The target is a GIY-YIG domain-containing protein from Alphaproteobacteria. The site for its 84-residue minibinder spans beta strands, neighbouring helices and loops.

Target sequence: MSDALQKCDAPQDACFVYVLGCLHKGRTTTYVGWTNDVARRLARHNAGTGARSTRGRTWVLLHVETFATRNEAMSREWHLKRDRAFRKLLAQGVAALA

Starting binder: MTEAERAARAERTIRLLTELFAKAAAGLREVARRNGPPDLSEAEREAKVRRVLRFQAEEKVRSQPGLLPEEKAELRRRFERIIQ

Modelled complex:
């Protein structure tokens, strides 16, 4: 019986930090975020949650890391937002495809 | 958390990451098709995509501290099947 309540709590705290990429007019843009539901977040991006001025853009998942807790994911997100070298490396992979 | 609960979460994580990798691969192929140099052959375009996907696969597997070595090996096998 207590297990049912645990299922309601989304208690896995399976938290994810992710990096998305988008290529538009020869420019790459990265986005760093965290979520406890990567599939839903990615589906929102794929459903065109991007700006209307970028109609036709494809947002792609470049990187994902998993964490046991929200605090770890948020801390990593903050660090990745400041890790320009790593984000540039990820973006270069996308840029090389253009 | 019990070991059974940990293992069940790992299984769901592997399935989710595999699904996300397949979507990422499809997305990168679309980027390459729409935005790649117009003079590349299909084979050249695919080779470039696979290089990017192999880099992403390694980073994703390496960054999974909650998976056991055997679970990481299974994830790697699933990614490779998507890369082909």
């Amino acid at each position: 019986m207590s297990d049912a309540l645990q299922k309601c709590d989304a208690p896995q705290d399976a938290c994810f930090v992710y990096v998305l990429g988008c290529l538009h007019k020869g420019r790459t843009t990265t986005y760093v975020g965290w979520t406890n539901d990567v599939a839903r977040r990615l589906a929102r991006h794929n459903a065109g949650t991007g700006a209307r001025s970028t109609r036709g853009r494809t947002w792609v998942l470049l990187h994902v890391e998993t964490f046991a807790t929200r605090n770890e994911a948020m801390s990593r997100e903050w660090h990745l937002k400041r890790d320009r070298a790593f984000r540039k490396l990820l973006a270069q992979g996308v840029a090389a495809l253009a | 958390m019990t070991e059974a609960e940990r293992a069940a979460r790992a299984e769901r994580t592997i399935r989710l990451l595999t699904e996300l990798f397949a979507k990422a691969a499809a997305g990168l192929r679309e980027v390459a098709r729409r935005n790649g140099p117009p003079d590349l052959s299909e084979a050249e375009r695919e080779a470039k995509v696979r290089r990017v996907l192999r880099f992403q696969a390694e980073e994703k597997v390496r960054s999974q501290p909650g998976l056991l070595p055997e679970e990481k090996a299974e994830l790697r096998r699933r990614f490779e099947r998507i890369i082909q």

Every structure and every effect on binding described here comes from a computer model, not from measurement. Each mutant is built on the current lead, the best design so far, and replaces it only by improving on it.

## Mutant 1

Problem: What does changing binder Arg9 to Ser do?

Solution: The model finds binding less likely. Arg9, in the first helix, only grazes target Asp13, and the mutant cannot be placed reliably, so contacts explain little.

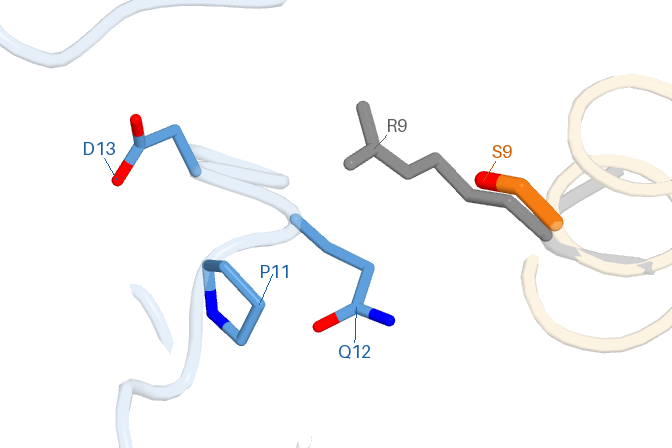
Arg9 to Ser, overlaid on the lead's pose near target Asp13, with the old side chain gray, the new orange and target residues blue. In every panel, a dashed line is a polar contact in that particular model; the description keeps to bonds found in a majority of the models.

## Mutant 2

Problem: How do binder Lys48 to Met and Glu59 to Val fare together?

Solution: Predicted binding becomes less likely. In the second helix, Lys48 hydrogen-bonds to target Ala96's backbone, while Glu59 brushes target His63 and Phe86. Methionine cannot donate that bond, but the mutant's placement is uncertain and neither edit is isolated.

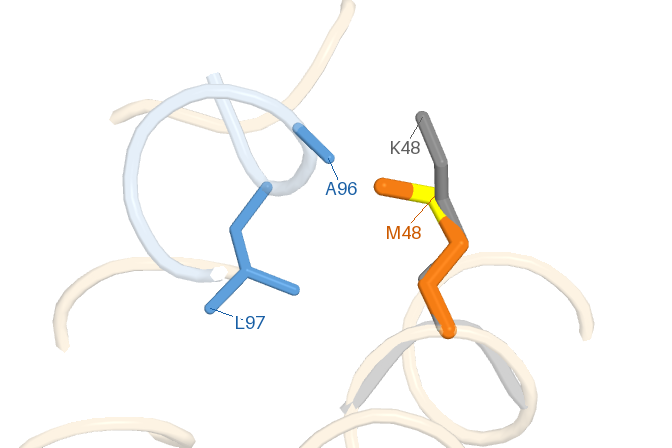
Lys48 to Met, overlaid on the lead's pose beside target Ala96 and Leu97.

## Mutant 3

Problem: What about binder Leu20 to Met?

Solution: This mutant is less likely to bind, by the model, and has no dependable pose. From the first helix, Leu20 rests against target Val38 and Leu61, which may prefer leucine's shape to a flexible chain.

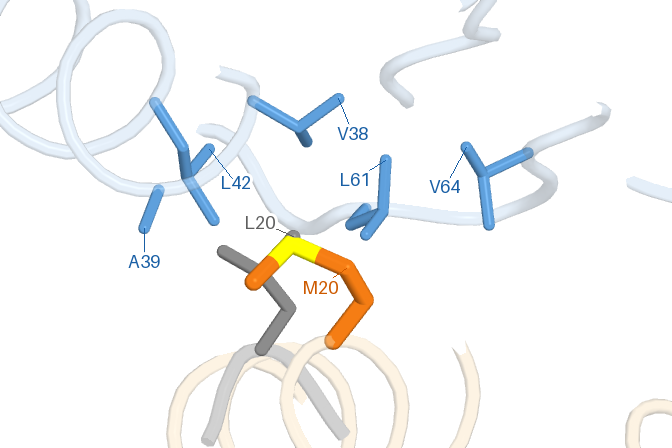
Leu20 to Met, with target Val38 and Leu61.

## Mutant 4

Problem: What follows from binder Leu20 to Ile plus Phe55 to Val?

Solution: The modelled chance of binding falls, and the new contacts are unresolved. Isoleucine branches differently where Leu20 meets target Val38 and Leu61; valine shortens the second-helix side chain covering target Leu89 and Leu90. Either could be responsible.

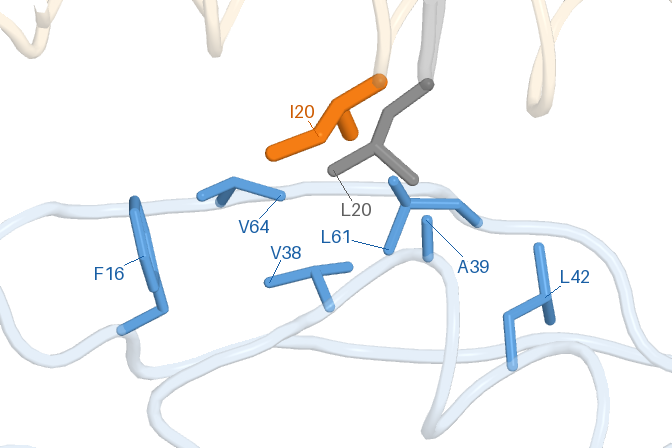
Leu20 to Ile, with target Phe16, Val38 and Leu61.

## Mutant 5

Problem: How does binder Gln64 to Arg compare?

Solution: Binding is predicted to be less likely. Gln64, in a loop, hydrogen-bonds to target Thr66. Longer, charged arginine may spoil that geometry, though no reliable pose confirms this.

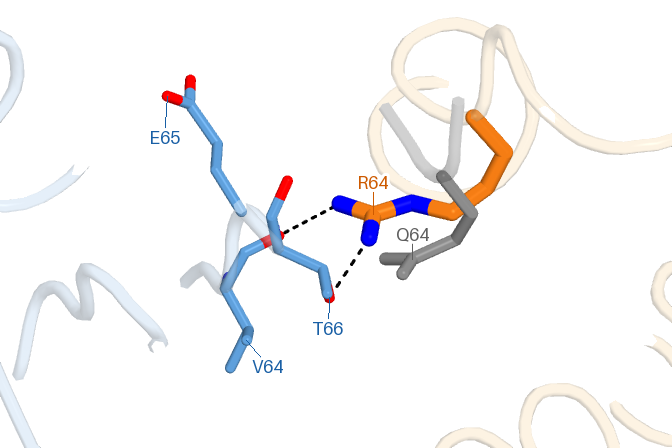
Gln64 to Arg, with target Val64, Glu65 and Thr66.

## Mutant 6

Problem: What if binder Val31 to Leu accompanies Asn35 to His?

Solution: The pair is less likely to bind, by the model. Late in the first helix, Val31 skims target Val60 and Val94, and Asn35 meets target Leu23 and Ala98. Either larger replacement might crowd this region, but their placement is uncertain.

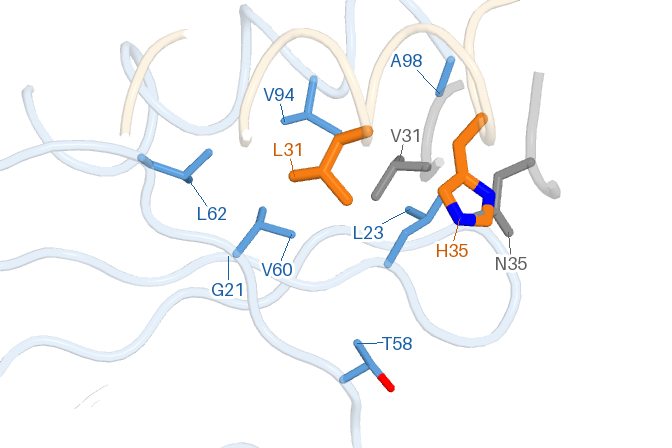
Val31 to Leu and Asn35 to His, with target Leu23, Val60, Val94 and Ala98.

## Mutant 7

Problem: What comes of binder Pro37 to Leu?

Solution: The model rates binding less likely and settles on no clear pose. Pro37 lies against target Ala98, and its rigid ring may also shape the loop between the binder's helices.

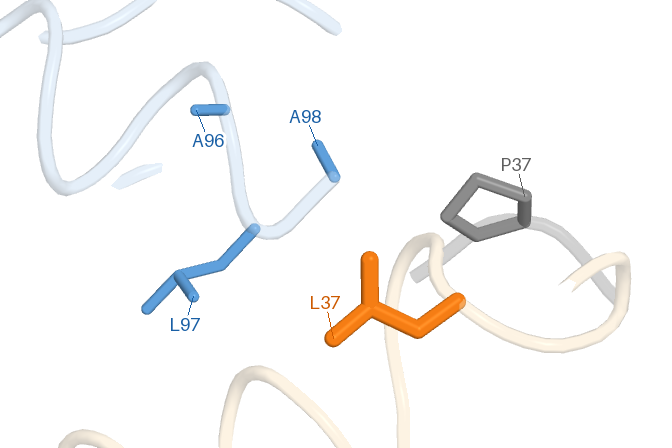
Pro37 to Leu, overlaid on the lead's pose near target Leu97 and Ala98.

## Mutant 8

Problem: How does binder Gln56 to Val fare?

Solution: It is less likely to bind, by the model. Gln56 reaches from the second helix to target Leu62. Valine may be too short and suits helices less well, though its contacts are unresolved.

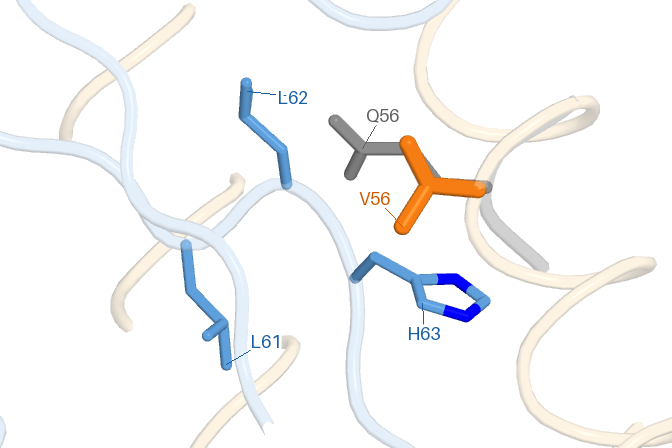
Gln56 to Val, overlaid on the lead's pose beside target Leu62.

## Mutant 9

Problem: What does binder Glu59 to Gln do?

Solution: The model finds binding more likely. Glutamate only brushes target His63 and Phe86, whereas glutamine settles against Phe86, perhaps because a neutral group is easier to bury there. This mutant becomes the current lead.

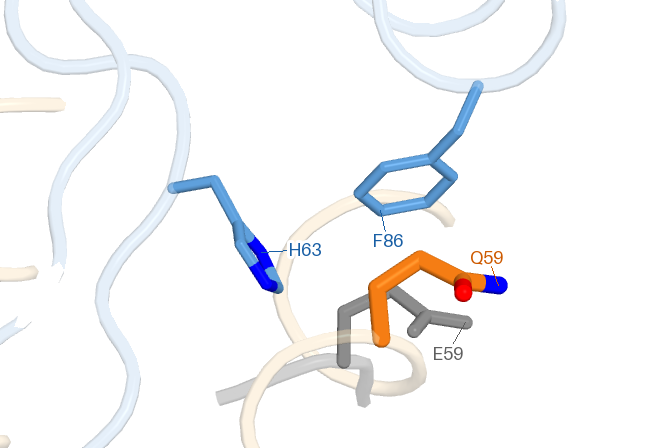
Glu59 to Gln, with target His63 and Phe86.

## Mutant 10

Problem: What about binder Gln56 to Tyr?

Solution: This mutant is far more likely to bind, by the model, and becomes the current lead. Tyrosine keeps the contact with target Leu62, adds Leu90 and Gly93, and hydrogen-bonds to the backbone of Leu90 and Val94. Its ring appears to bridge the target's strand and helix, anchored by the hydroxyl, a reach valine lacks. Binder Val31 and Lys48 also gain contact with target Leu97.

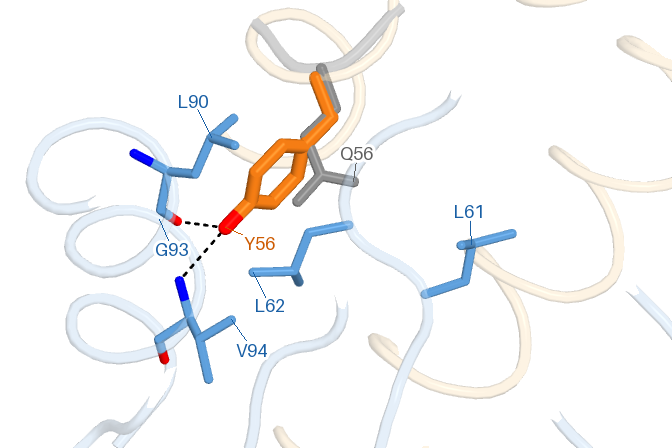
Gln56 to Tyr, with target Leu62, Leu90, Gly93 and Val94.

## Mutant 11

Problem: How do binder Gln59 to Ile and Lys60 to Ile fare together?

Solution: Predicted binding becomes more likely, and both edits join the current lead. Gln59 only grazes the target once Tyr56 is present; Ile59 nestles against target Phe86, Leu89 and Leu90. Ile60 loses lysine's hydrogen bond to target Leu62's backbone, keeps His63 and adds Val64. The binder's first helix also gains contacts with target Phe16 and Val94. Nonpolar side chains probably suit this greasy surface, but neither edit can be credited alone.

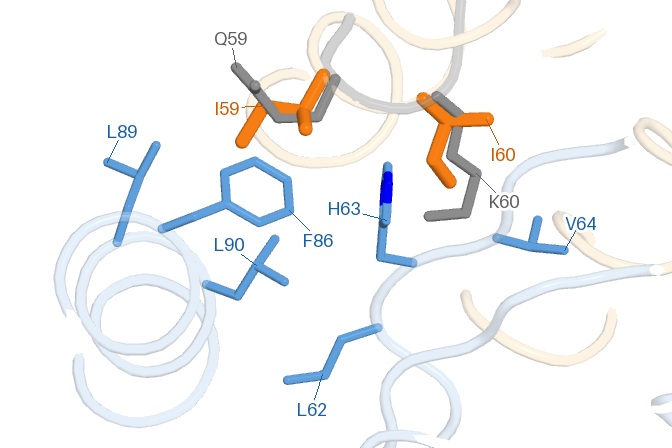
Gln59 to Ile and Lys60 to Ile, with target His63, Val64, Phe86, Leu89 and Leu90.

## Mutant 12

Problem: What follows from binder Ala32 to Gly plus Phe55 to Glu?

Solution: Modelled binding is about as likely as before, so neither is kept. In the first helix, glycine nearly loses alanine's contact with target Leu97. Glutamate gives up phenylalanine's contacts with target Leu89 and Gly93. Elsewhere, packing on target Val94 thins and that on Leu97 shifts. The contacts do not explain this tolerance.

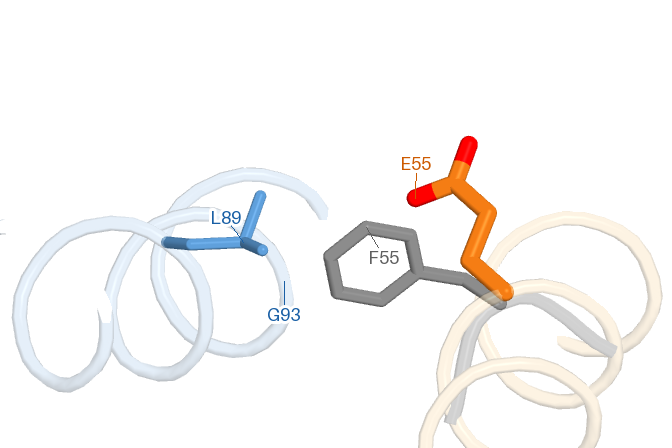
Phe55 to Glu, with target Leu89 and Gly93.

## Mutant 13

Problem: How does binder Val52 to Met compare?

Solution: The model sees little difference, and the current lead stands. Both side chains reach from the second helix to target Gly93 and Leu97. Binder Tyr56 gains a hydrogen bond to target Gly93's backbone, possibly offset by packing lost at binder Leu28 and Val31.

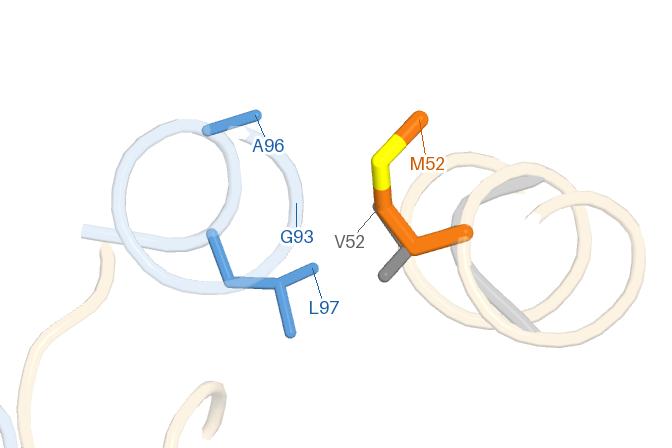
Val52 to Met, with target Gly93 and Leu97.

## Mutant 14

Problem: What comes of binder Arg9 to Lys?

Solution: The predicted chance of binding holds steady, and arginine stays. In the current lead it forms a salt bridge with target Asp13, while lysine merely skims target Ala68. That bridge seems dispensable, at least when a long, positive side chain remains.

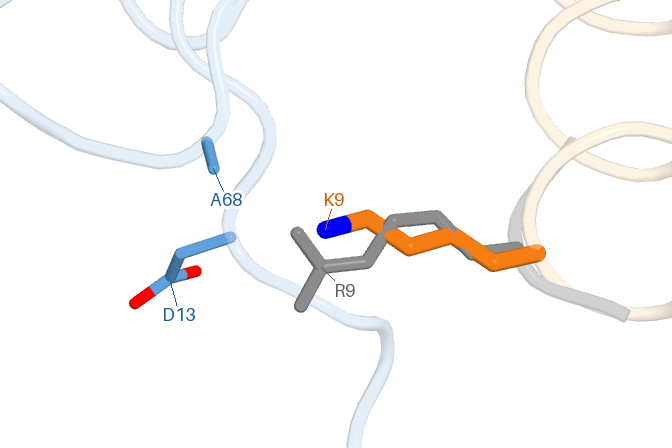
Arg9 to Lys, with target Asp13 and Ala68.

## Mutant 15

Problem: What does binder Ala24 to Ile do?

Solution: It is about equally likely to bind, by the model, so alanine remains. Isoleucine extends this first-helix contact from target Leu61 to Leu62 as well, but binder Leu28 loses target Val60. The changes may cancel.

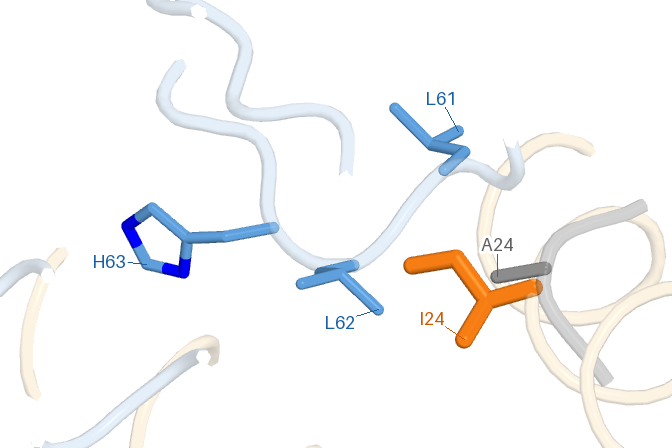
Ala24 to Ile, with target Leu61 and Leu62.

## Mutant 16

Problem: How does binder Lys23 to Met fare?

Solution: Predicted binding is essentially unchanged, and the edit is dropped. From the first helix, methionine keeps target Ala39 and adds Leu42. Binder Leu20 and Val31 lose target Leu61 and Val94 respectively, perhaps balancing the gain.

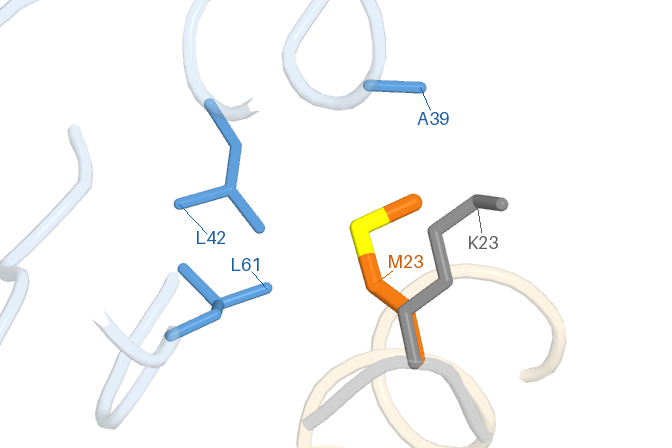
Lys23 to Met, with target Ala39, Leu42 and Leu61.

## What the target wants

The best design is mutant 11, which the model finds far more likely to bind than the start. It carries Gln56 to Tyr, Glu59 to Ile (by way of Gln) and Lys60 to Ile.

Final binder: MTEAERAARAERTIRLLTELFAKAAAGLREVARRNGPPDLSEAEREAKVRRVLRFYAEIIVRSQPGLLPEEKAELRRRFERIIQ

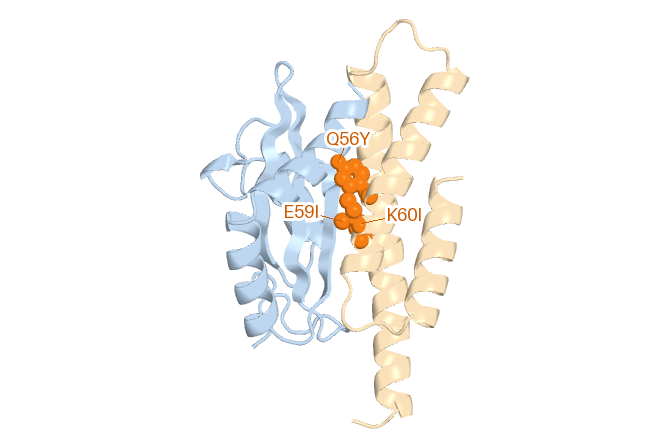
The final complex, with the target pale blue, the binder pale orange and side chains that differ from the start as orange spheres.

The predictions most clearly favor tyrosine at binder position 56, packing between target Leu62 and Leu90 while hydrogen-bonding to the target's backbone. They also favor removing the charge at binder position 59, with branched hydrophobic residues at 59 and 60 together covering target Phe86, Leu89, Leu90 and Val64.

Around this core, they favor keeping binder Leu20 against target Val38 and Leu61, binder Pro37 against target Ala98, and binder Gln64 hydrogen-bonded to target Thr66. Binder edits to avoid, each tested only on the starting design, are Ser at 9, Met at 20, Leu at 37, Val at 56 and Arg at 64. Greasier or larger side chains at binder positions 23, 24 and 52 bring no predicted benefit, gaining some contacts while others are lost.